Reshaping a nanobody against a sialate O-acetylesterase domain protein

The target is a sialate O-acetylesterase domain-containing protein from flowering plants (Mesangiospermae), possibly one domain of a longer chain. The binder is a nanobody, a single antibody domain that meets its target mainly through three loops, CDR1, CDR2 and CDR3. Every structure and every effect described here is computed, not measured: each effect rests on how a structure prediction model scores the interface.

Target sequence: MAARLLGMLPTVIFLLAGQSNMGGRGGATKGPWDGVVPPECAPSPRILRLSPDLHWEEAHEPLHAGIDVHNVLGVGPGMAFAHTLLSSSSTSGVIGLVPCAQGGTPIANWSRGTDLYDRMVTRARAATAATGASLGALLWYQGEADTIRREDAEVYAGRMEAMVRDVRRDLHMPDLLVIQVGIATGQGKFVDLVREAQRKVRLPRLRYVDAKGLPIANDYTHLTTPAQVRLGKMLAKAYLSTL

Starting nanobody: QVQLQESGGGLVQAGGSLTLSCAVSGLISRVFTMGWFRQAPGKEREFVAAIRIVVDYTYYTDSVKGRFTISRDNAKNTVFLQMNSLKPEDTAVYYCAAPTLADVPFLEDEELYDYWGQGTQVTVSS

In silico complex, binder last:
């Protein structure tokens, strides 16, 4: 028997890490996902994801299926990000997306030595080893969980700096581009404190994309499907501006 | 379907301690956030504490911080509320609750909790 693998491999790779708004809740805040996939999020043979089993496969919404476990998933920013890159004259290859997000997780659970940190590094290493492709950026959308306790909000900037430095060291990529999303909403009352901490993080090759003002679902925390498409485009613009 | 059953309530003198338990049955593999709520006579039900089981994240209302501890035993699918330094103001029916989603946007918002126990009475005498 001749088994034929669909043989495309990524030429550039992106880590998608953080919590529920990175994992994607578009169309999934009122019960099961509504199944609506905008054209900007459609599957493409030029957009792959790293599966839970560390294999490259065609990407489909919900992009974080099998990664952001124990949650109802919907549209996130990753597919629109990838489609926007493909529309650019600067991108001629195959986009590899590495879903790493887990809903409801404070930044402390992303410190070096934690399960989520280790999973992200393992997935990043597997993604690059198989392809020889470079890691274009870490896309980071997290912080809503750190708005619940004042002490978590107060130390957010230091924890974010430490996580980025550790990822760069462990991946041997001192210049890894990181695009941090400023949270639009929170899960507690210290949203402004976390947002200010996010603006104060100072590292080389760190970019800030502000999600404030994007349409929010009726759960007051999660971005709508149109908002996720807009966010994906904003992230792509931020990445492209560094090329 | 998920079913929740509280136990461990009773009468205790001020300054004393009680441990409440919430046993989870049914589709327990889908319960990864648990909250405790209470309702005193003549008052609206209020949030007490919650745990995000996947990451062991705990959160407490201000009036119980330092006195109450929420914890879990995944082997038995039970969540506990250890209540120390009890005050007459802690007198209430205590309910455990669980949402369908692990990533509840607002842990204190009772409308986001889909499954509720029948409640257990805690009475703190002066």
């Amino acid at each position: 028997m001749a088994a034929r693998l669909l043989g495309m491999l990524p030429t550039v790779i992106f880590l998608l890490a953080g919590q529920s708004n990175m994992g994607g809740r578009g169309g999934a805040t009122k019960g099961p996902w509504d199944g609506v996939v905008p054209p900007e999020c459609a599957p493409s043979p030029r957009i792959l994801r790293l599966s839970p089993d560390l294999h490259w496969e065609e990407a489909h919404e919900p992009l974080h299926a099998g990664i952001d476990v124990h949650n109802v998933l919907g549209v996130g920013p990753g597919m629109a990000f990838a489609h926007t890159l493909l529309s650019s004259s600067s991108t001629s290859g195959v986009i590899g997306l590495v879903p790493c997000a887990q809903g409801g997780t404070p930044i402390a659970n992303w410190s070096r030595g934690t399960d989520l940190y280790d999973r992200m590094v393992t997935r990043a290493r597997a993604a690059t080893a198989a392809t020889g492709a470079s890691l274009g950026a870490l896309l980071w959308y997290q912080g809503e969980a750190d708005t619940i306790r004042r002490e978590d909000a107060e130390v957010y900037a230091g924890r974010m700096e430490a996580m980025v430095r550790d990822v760069r060291r462990d991946l041997h990529m001192p210049d890894l581009l990181v695009i941090q999303v400023g949270i639009a909403t929170g899960q507690g009352k210290f949203v402004d404190l976390v947002r200010e901490a996010q603006r104060k993080v100072r590292l080389p090759r760190l970019r800030y994309v502000d999600a404030k003002g994007l349409p929010i679902a009726n759960d007051y925390t999660h971005l709508t499907t149109p908002a996720q498409v807009r966010l994906g485009k904003m992230l792509a613009k931020a990445y492209l501006s560094t090329l | 379907q998920v079913q929740l059953q509280e136990s461990g309530g009773g009468l205790v003198q001020a300054g004393g301690s009680l441990t409440l338990s919430c046993a989870v049955s049914g589709l327990i593999s889908r319960v990864f956030t648990m909250g405790w709520f209470r309702q005193a006579p003549g008052k609206e039900r209020e949030f007490v504490a919650a745990i995000r089981i996947v990451v062991d994240y705990t959160y407490y209302t201000d009036s119980v911080k330092g006195r109450f501890t929420i914890s879990r035993d995944n082997a038995k699918n039970t969540v506990f509320l250890q209540m120390n330094s009890l005050k007459p103001e802690d007198t209430a029916v205590y309910y455990c609750a669980a949402p369908t989603l692990a990533d509840v946007p607002f842990l204190e918002d009772e409308e986001l909790y889909d499954y509720w126990g029948q409640g257990t009475q805690v009475t703190v005498s002066s």

Residues are numbered straight along each chain, not by an antibody scheme.

How does the starting design sit? In the model, all three loops reach the target. From CDR1, Phe32 lies against the target's His70. From CDR2, Val54 also meets His70, Arg52 hydrogen-bonds to Gln187, and Tyr57 and Tyr59 cover Ile148 and Arg149. CDR3 adds Leu101 on Val72, Ala102 on His70, Pro105 on Asp219 and Thr221, and Phe106 on Gln187 and Tyr220. Its Asp103 is the busiest polar residue, with a salt bridge to Arg25 and hydrogen bonds to Ser20, Asn71 and Gly104. This design is the first template; a mutant replaces it only if its predicted binding is stronger.

1. Leu107, in the binder's CDR3, makes only a light contact with the target's Ile148. If Leu107Ile were adopted, would it be worth keeping for binding purposes? Not especially; predicted binding barely changes, and the template stays as it is. Ile107 keeps the same light contact, while Tyr57 gains a hydrogen bond to Asp152. Leucine and isoleucine are equally greasy and equal in size, which probably explains the small effect.

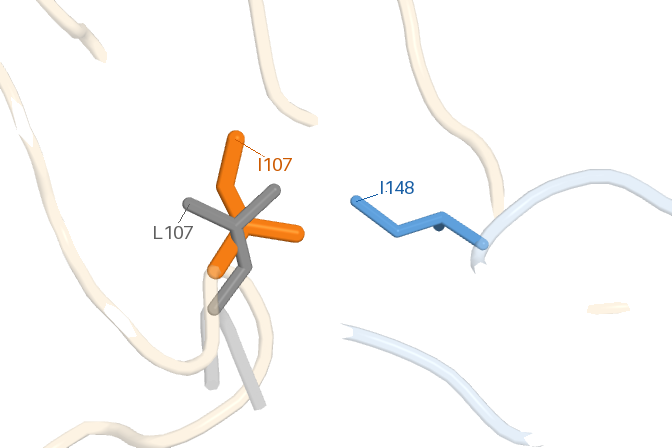
Close-up of Leu107Ile, with the old side chain in gray, the new one in orange and the target's Ile148 in blue. Dashes in these pictures mark polar contacts in a single prediction; some don't hold up in repeat predictions, and the text doesn't count them.

2. Also in CDR3, the binder's Ala102 rests on the target's His70. Is the binder predicted to bind better or worse after Ala102Thr? Neither; it should be similar, so the mutation is not carried forward. Thr102 gives up the His70 contact and lightly meets Arg25 and Asn71 instead. The exchange of one small contact for others may be why little changes.

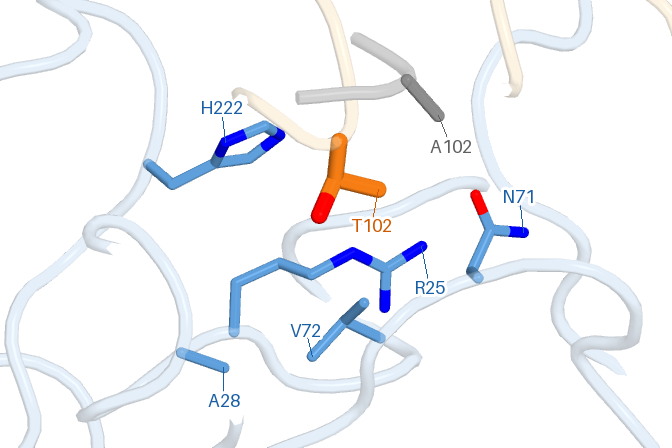
Close-up of Ala102Thr, the old binder laid onto the new pose, with the target's Arg25, Ala28, Asn71, Val72 and His222.

3. Phe106 of CDR3 lies against the target's Gln187 and Tyr220. Is the Phe106Thr variant predicted to bind the target weaker than the template, or stronger? Weaker, most likely, and by a large margin; the template stands. The model no longer settles on a trustworthy placement, so there are no new contacts to read. Threonine is smaller and has no aromatic ring, so it probably cannot cover the same surface.

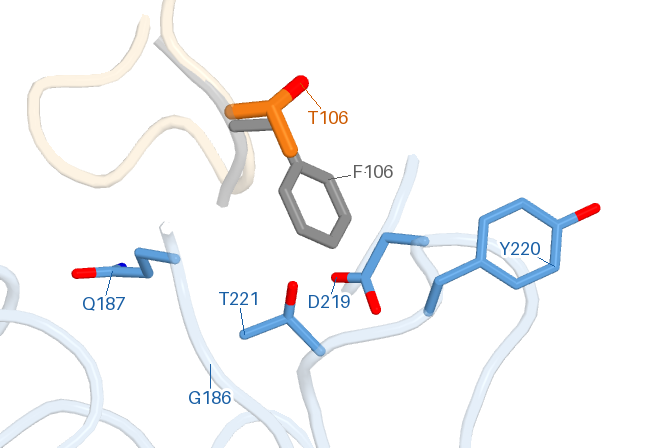
Close-up of Phe106Thr, with the target's Gly186, Gln187, Asp219, Tyr220 and Thr221.

4. Ser29, in CDR1, sits at the edge of the interface and only grazes the target's His70. How does Ser29Phe change predicted binding to the target? It is expected to erode binding severely, and the template is kept. The mutant has no reliable predicted placement, so its contacts cannot explain the loss. One possibility is that the much bulkier phenylalanine is poorly tolerated here.

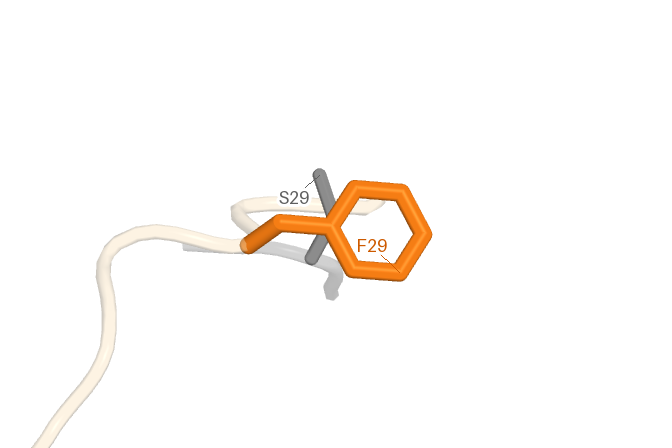
Close-up of Ser29Phe, the variant laid onto the earlier design's pose, where no target residue is close enough to be drawn.

5. Tyr59 of CDR2 covers the target's Ile148 and Arg149. If Tyr59Glu were adopted, would it be worth keeping for binding purposes? No, predicted binding declines sharply with it, and the template is unchanged. Again the modelled complex is too uncertain to yield contacts. Glutamate could in principle attract the positive Arg149, but it lacks the greasy ring that tyrosine offers Ile148, and that loss may matter more.

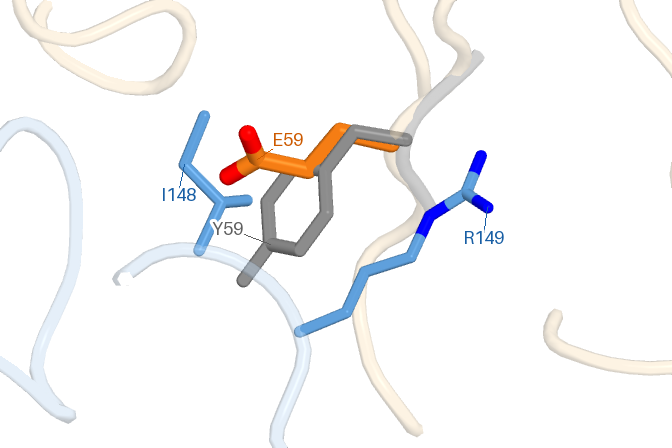
Close-up of Tyr59Glu, the variant laid onto the earlier design's pose, with the target's Ile148 and Arg149.

6. The binder's Phe106 comes up again, still resting on the target's Gln187 and Tyr220, this time with a greasy replacement. Is the binder predicted to bind better or worse after Phe106Leu? Worse, apparently, though the predicted drop is smaller than with threonine. The template keeps Phe106. No dependable pose emerges here either. Since leucine is greasy but not aromatic, the ring itself seems to be part of what this position needs.

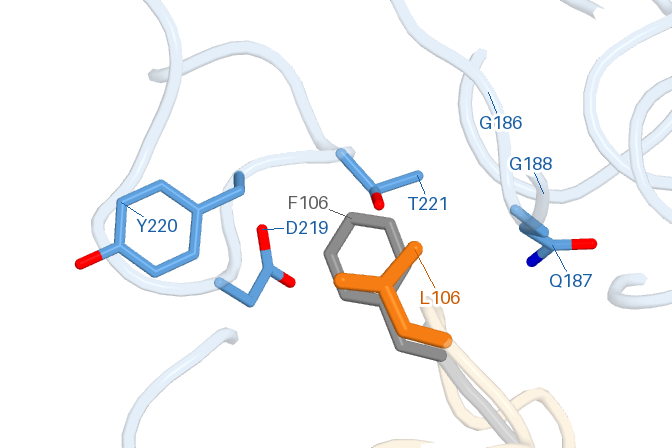
Close-up of Phe106Leu, with the target's Gly186, Gln187, Gly188, Asp219, Tyr220 and Thr221.

7. In CDR1, the binder's Phe32 lies on the target's His70. Is the Phe32Val variant predicted to bind the target weaker than the template, or stronger? Weaker, most likely, so Phe32 remains. The prediction leaves the mutant without a clear binding pose. Valine is greasy too, but it is smaller and has no ring to set against the histidine, which may account for the loss.

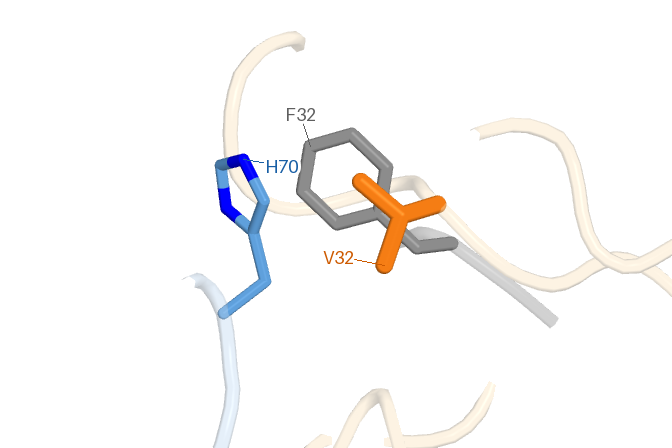
Close-up of Phe32Val, with the target's His70.

8. Tyr57, in CDR2, touches the target's Pro106, Ile148 and Arg149. How does Tyr57Phe, which removes only a hydroxyl group, change predicted binding to the target? It is expected to boost binding by a large margin, and the mutant becomes the new template. Phe57 still covers Ile148 and Arg149, although the Pro106 contact is no longer seen. The contacts alone do not show a gain; perhaps a purely greasy ring is simply more at ease beside Ile148.

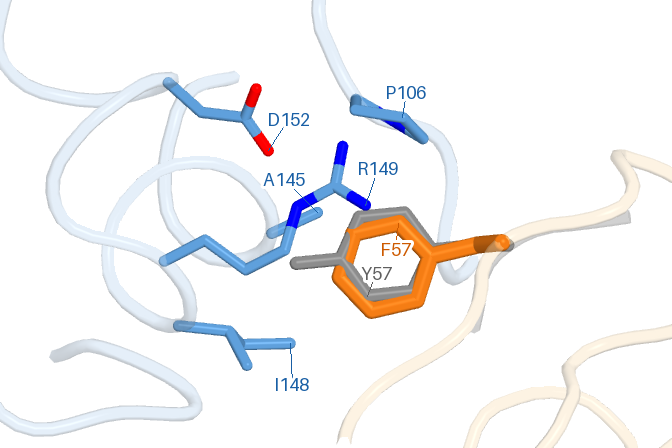
Close-up of Tyr57Phe, with the target's Pro106, Ala145, Ile148, Arg149 and Asp152.

9. In the template that now carries Phe57, the binder's Asp103 forms a salt bridge with the target's Arg25, rests on Gly103 and hydrogen-bonds to Asn71 through its backbone. If Asp103Thr were adopted, would it be worth keeping for binding purposes? No, predicted binding declines with it, and Asp103 stays. Thr103 keeps a hydrogen bond to Asn71 but loses the salt bridge. Nearby, Leu101 lets go of Val72 and Ala102 of His70, while Tyr59 gains Arg149. Threonine has no charge to offer Arg25, which is probably part of the cost.

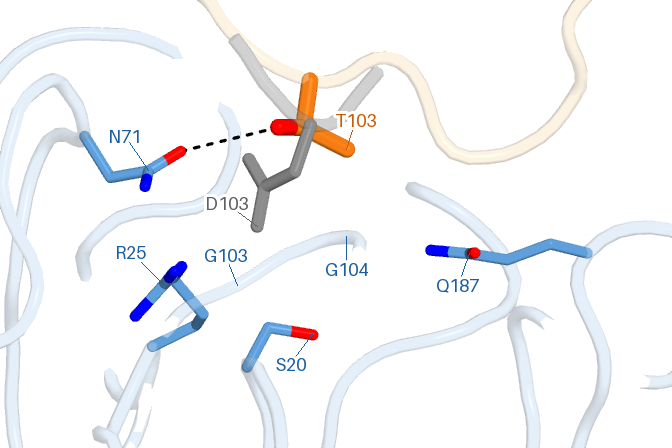
Close-up of Asp103Thr, with the target's Ser20, Arg25, Asn71, Gly103, Gly104 and Gln187.

10. Val104, next along CDR3, comes only lightly near the target's Gln187. Is the binder predicted to bind better or worse after Val104Phe? Worse, apparently, and by a wide margin, so the template does not change. Phe104 has the same faint contact with Gln187, and elsewhere Phe57 even gains Pro106 and Tyr59 gains Arg149. The contacts therefore do not explain the drop; the extra bulk of phenylalanine may be the problem.

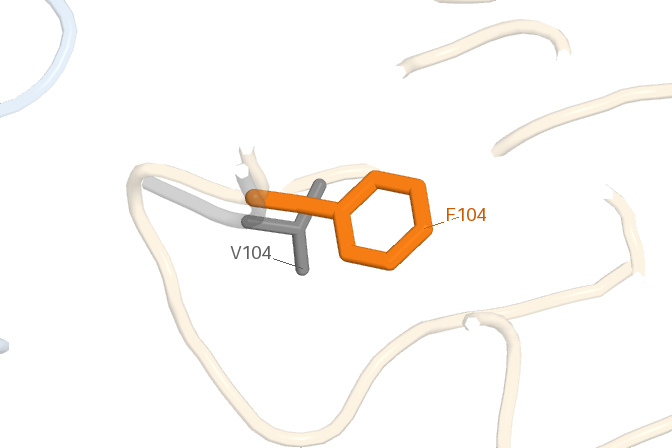
Close-up of Val104Phe, where no target residue is close enough to be drawn.

11. Leu101, in CDR3, rests its greasy side chain on the target's Val72. Is the Leu101Glu variant predicted to bind the target weaker than the template, or stronger? Stronger, most likely, and the mutation joins Phe57 in a new template. Glu101 touches Asn71 and Val72, and its side chain hydrogen-bonds to the backbone of Val72. Asp103 loses its salt bridge with Arg25 but now meets Gly104, and the backbone of Val104 bonds to Gln187. The likely advantage is that glutamate's side chain can form a hydrogen bond where leucine's cannot.

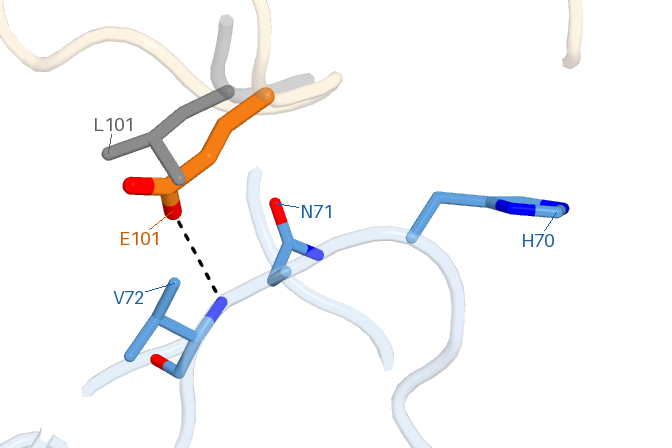
Close-up of Leu101Glu, with the target's His70, Asn71 and Val72.

12. Val54 of CDR2 met His70 in the starting design, but in the current template it has no steady contact with the target. How does Val54Leu change predicted binding to the target? It is expected to boost binding, and Leu54 is carried forward with Phe57 and Glu101. The new side chain rests on His70. Leucine is slightly larger than valine and just as greasy, so it can probably fill this spot better.

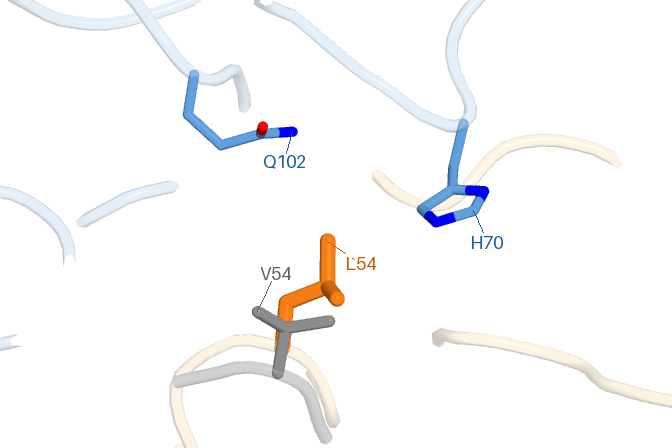
Close-up of Val54Leu, with the target's His70 and Gln102.

13. The binder's Phe32 still lies on the target's His70, now with Leu54 beside it. If Phe32Leu were adopted, would it be worth keeping for binding purposes? No, predicted binding declines with it, and the template keeps Phe32. Leu32 does reach His70, but Leu54 leaves that histidine for Gln102, and Ala102 loses it as well. As with valine, the replacement is greasy but has no ring, which again suggests that aromatic character helps here.

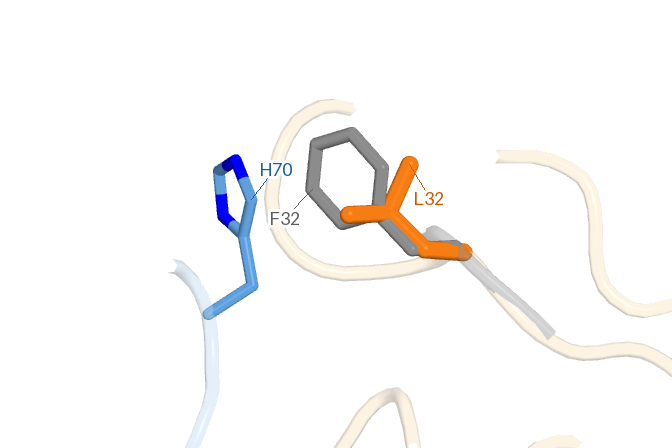
Close-up of Phe32Leu, with the target's His70.

14. Phe57, in CDR2, now covers the target's Pro106, Ile148 and Arg149. Is the binder predicted to bind better or worse after Phe57Leu? Worse, it appears, so Phe57 stays. Leu57 holds on to Pro106 alone. Leu54 also drops His70, and Tyr59 drops Arg149. Leucine is smaller and lacks the ring, so it probably cannot cover as much of this patch.

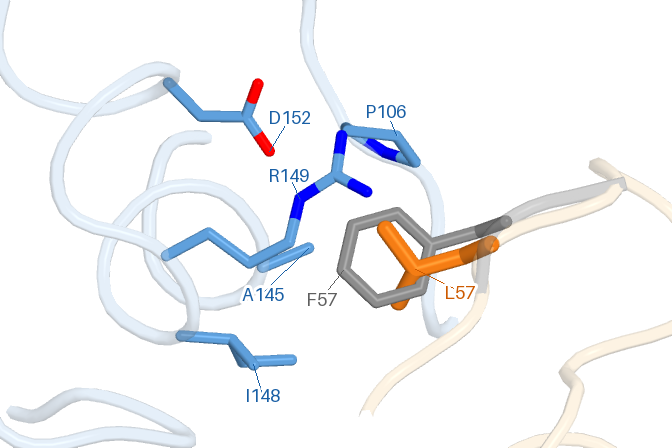
Close-up of Phe57Leu, with the target's Pro106, Ala145, Ile148, Arg149 and Asp152.

15. Thr58 sits between Phe57 and Tyr59 in CDR2, and its backbone hydrogen-bonds to the target's Arg149. Is the Thr58Ile variant predicted to bind the target weaker than the template, or stronger? Probably neither; the two come out roughly equal, and Thr58 is retained. Ile58 makes the same backbone hydrogen bond. Because that bond does not depend on the side chain, the swap likely has little to disturb.

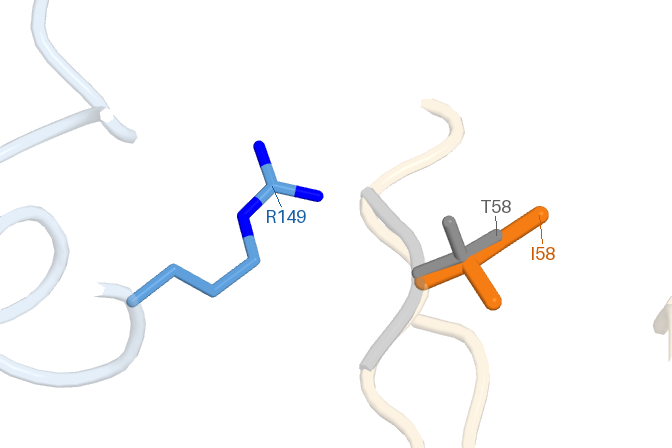
Close-up of Thr58Ile, with the target's Arg149.

Which design is best overall? It is the template carrying Tyr57Phe/Leu101Glu/Val54Leu, predicted to bind far more strongly than the starting design.

Final nanobody: QVQLQESGGGLVQAGGSLTLSCAVSGLISRVFTMGWFRQAPGKEREFVAAIRILVDFTYYTDSVKGRFTISRDNAKNTVFLQMNSLKPEDTAVYYCAAPTEADVPFLEDEELYDYWGQGTQVTVSS

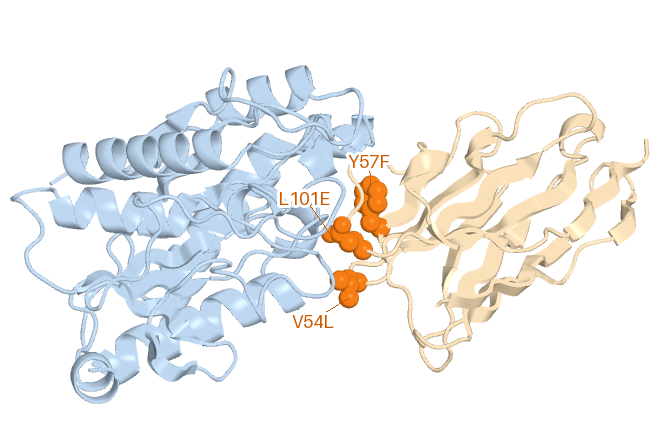
The whole final complex, with the target in pale blue, the binder in pale orange and the side chains that differ from the start as orange spheres.

What does this target want from a binder? The predictions favor aromatic rings at three places. Position 32 should carry phenylalanine against His70, since both valine and leucine are predicted to weaken binding. Position 106 should carry phenylalanine against Gln187 and Tyr220, since leucine is predicted to cost binding and threonine to cost more. Position 57 also favors phenylalanine over Ile148 and Arg149, ahead of both tyrosine and leucine. Tyrosine at position 59 covers the same patch, and glutamate is predicted to be a poor substitute.

Around these rings, position 54 favors leucine over valine beside His70. Position 101 favors glutamate over leucine, probably because its side chain can bond to the backbone of Val72. Aspartate at 103 is preferred to threonine, though its salt bridge with Arg25 is absent from the final model, so charge pairing is unlikely to be its whole value.

What should be avoided? The predictions warn against phenylalanine at positions 29 and 104, for reasons the contacts leave open. Positions 58, 102 and 107 tolerated the single change tried at each, so they look less promising as places to seek improvement.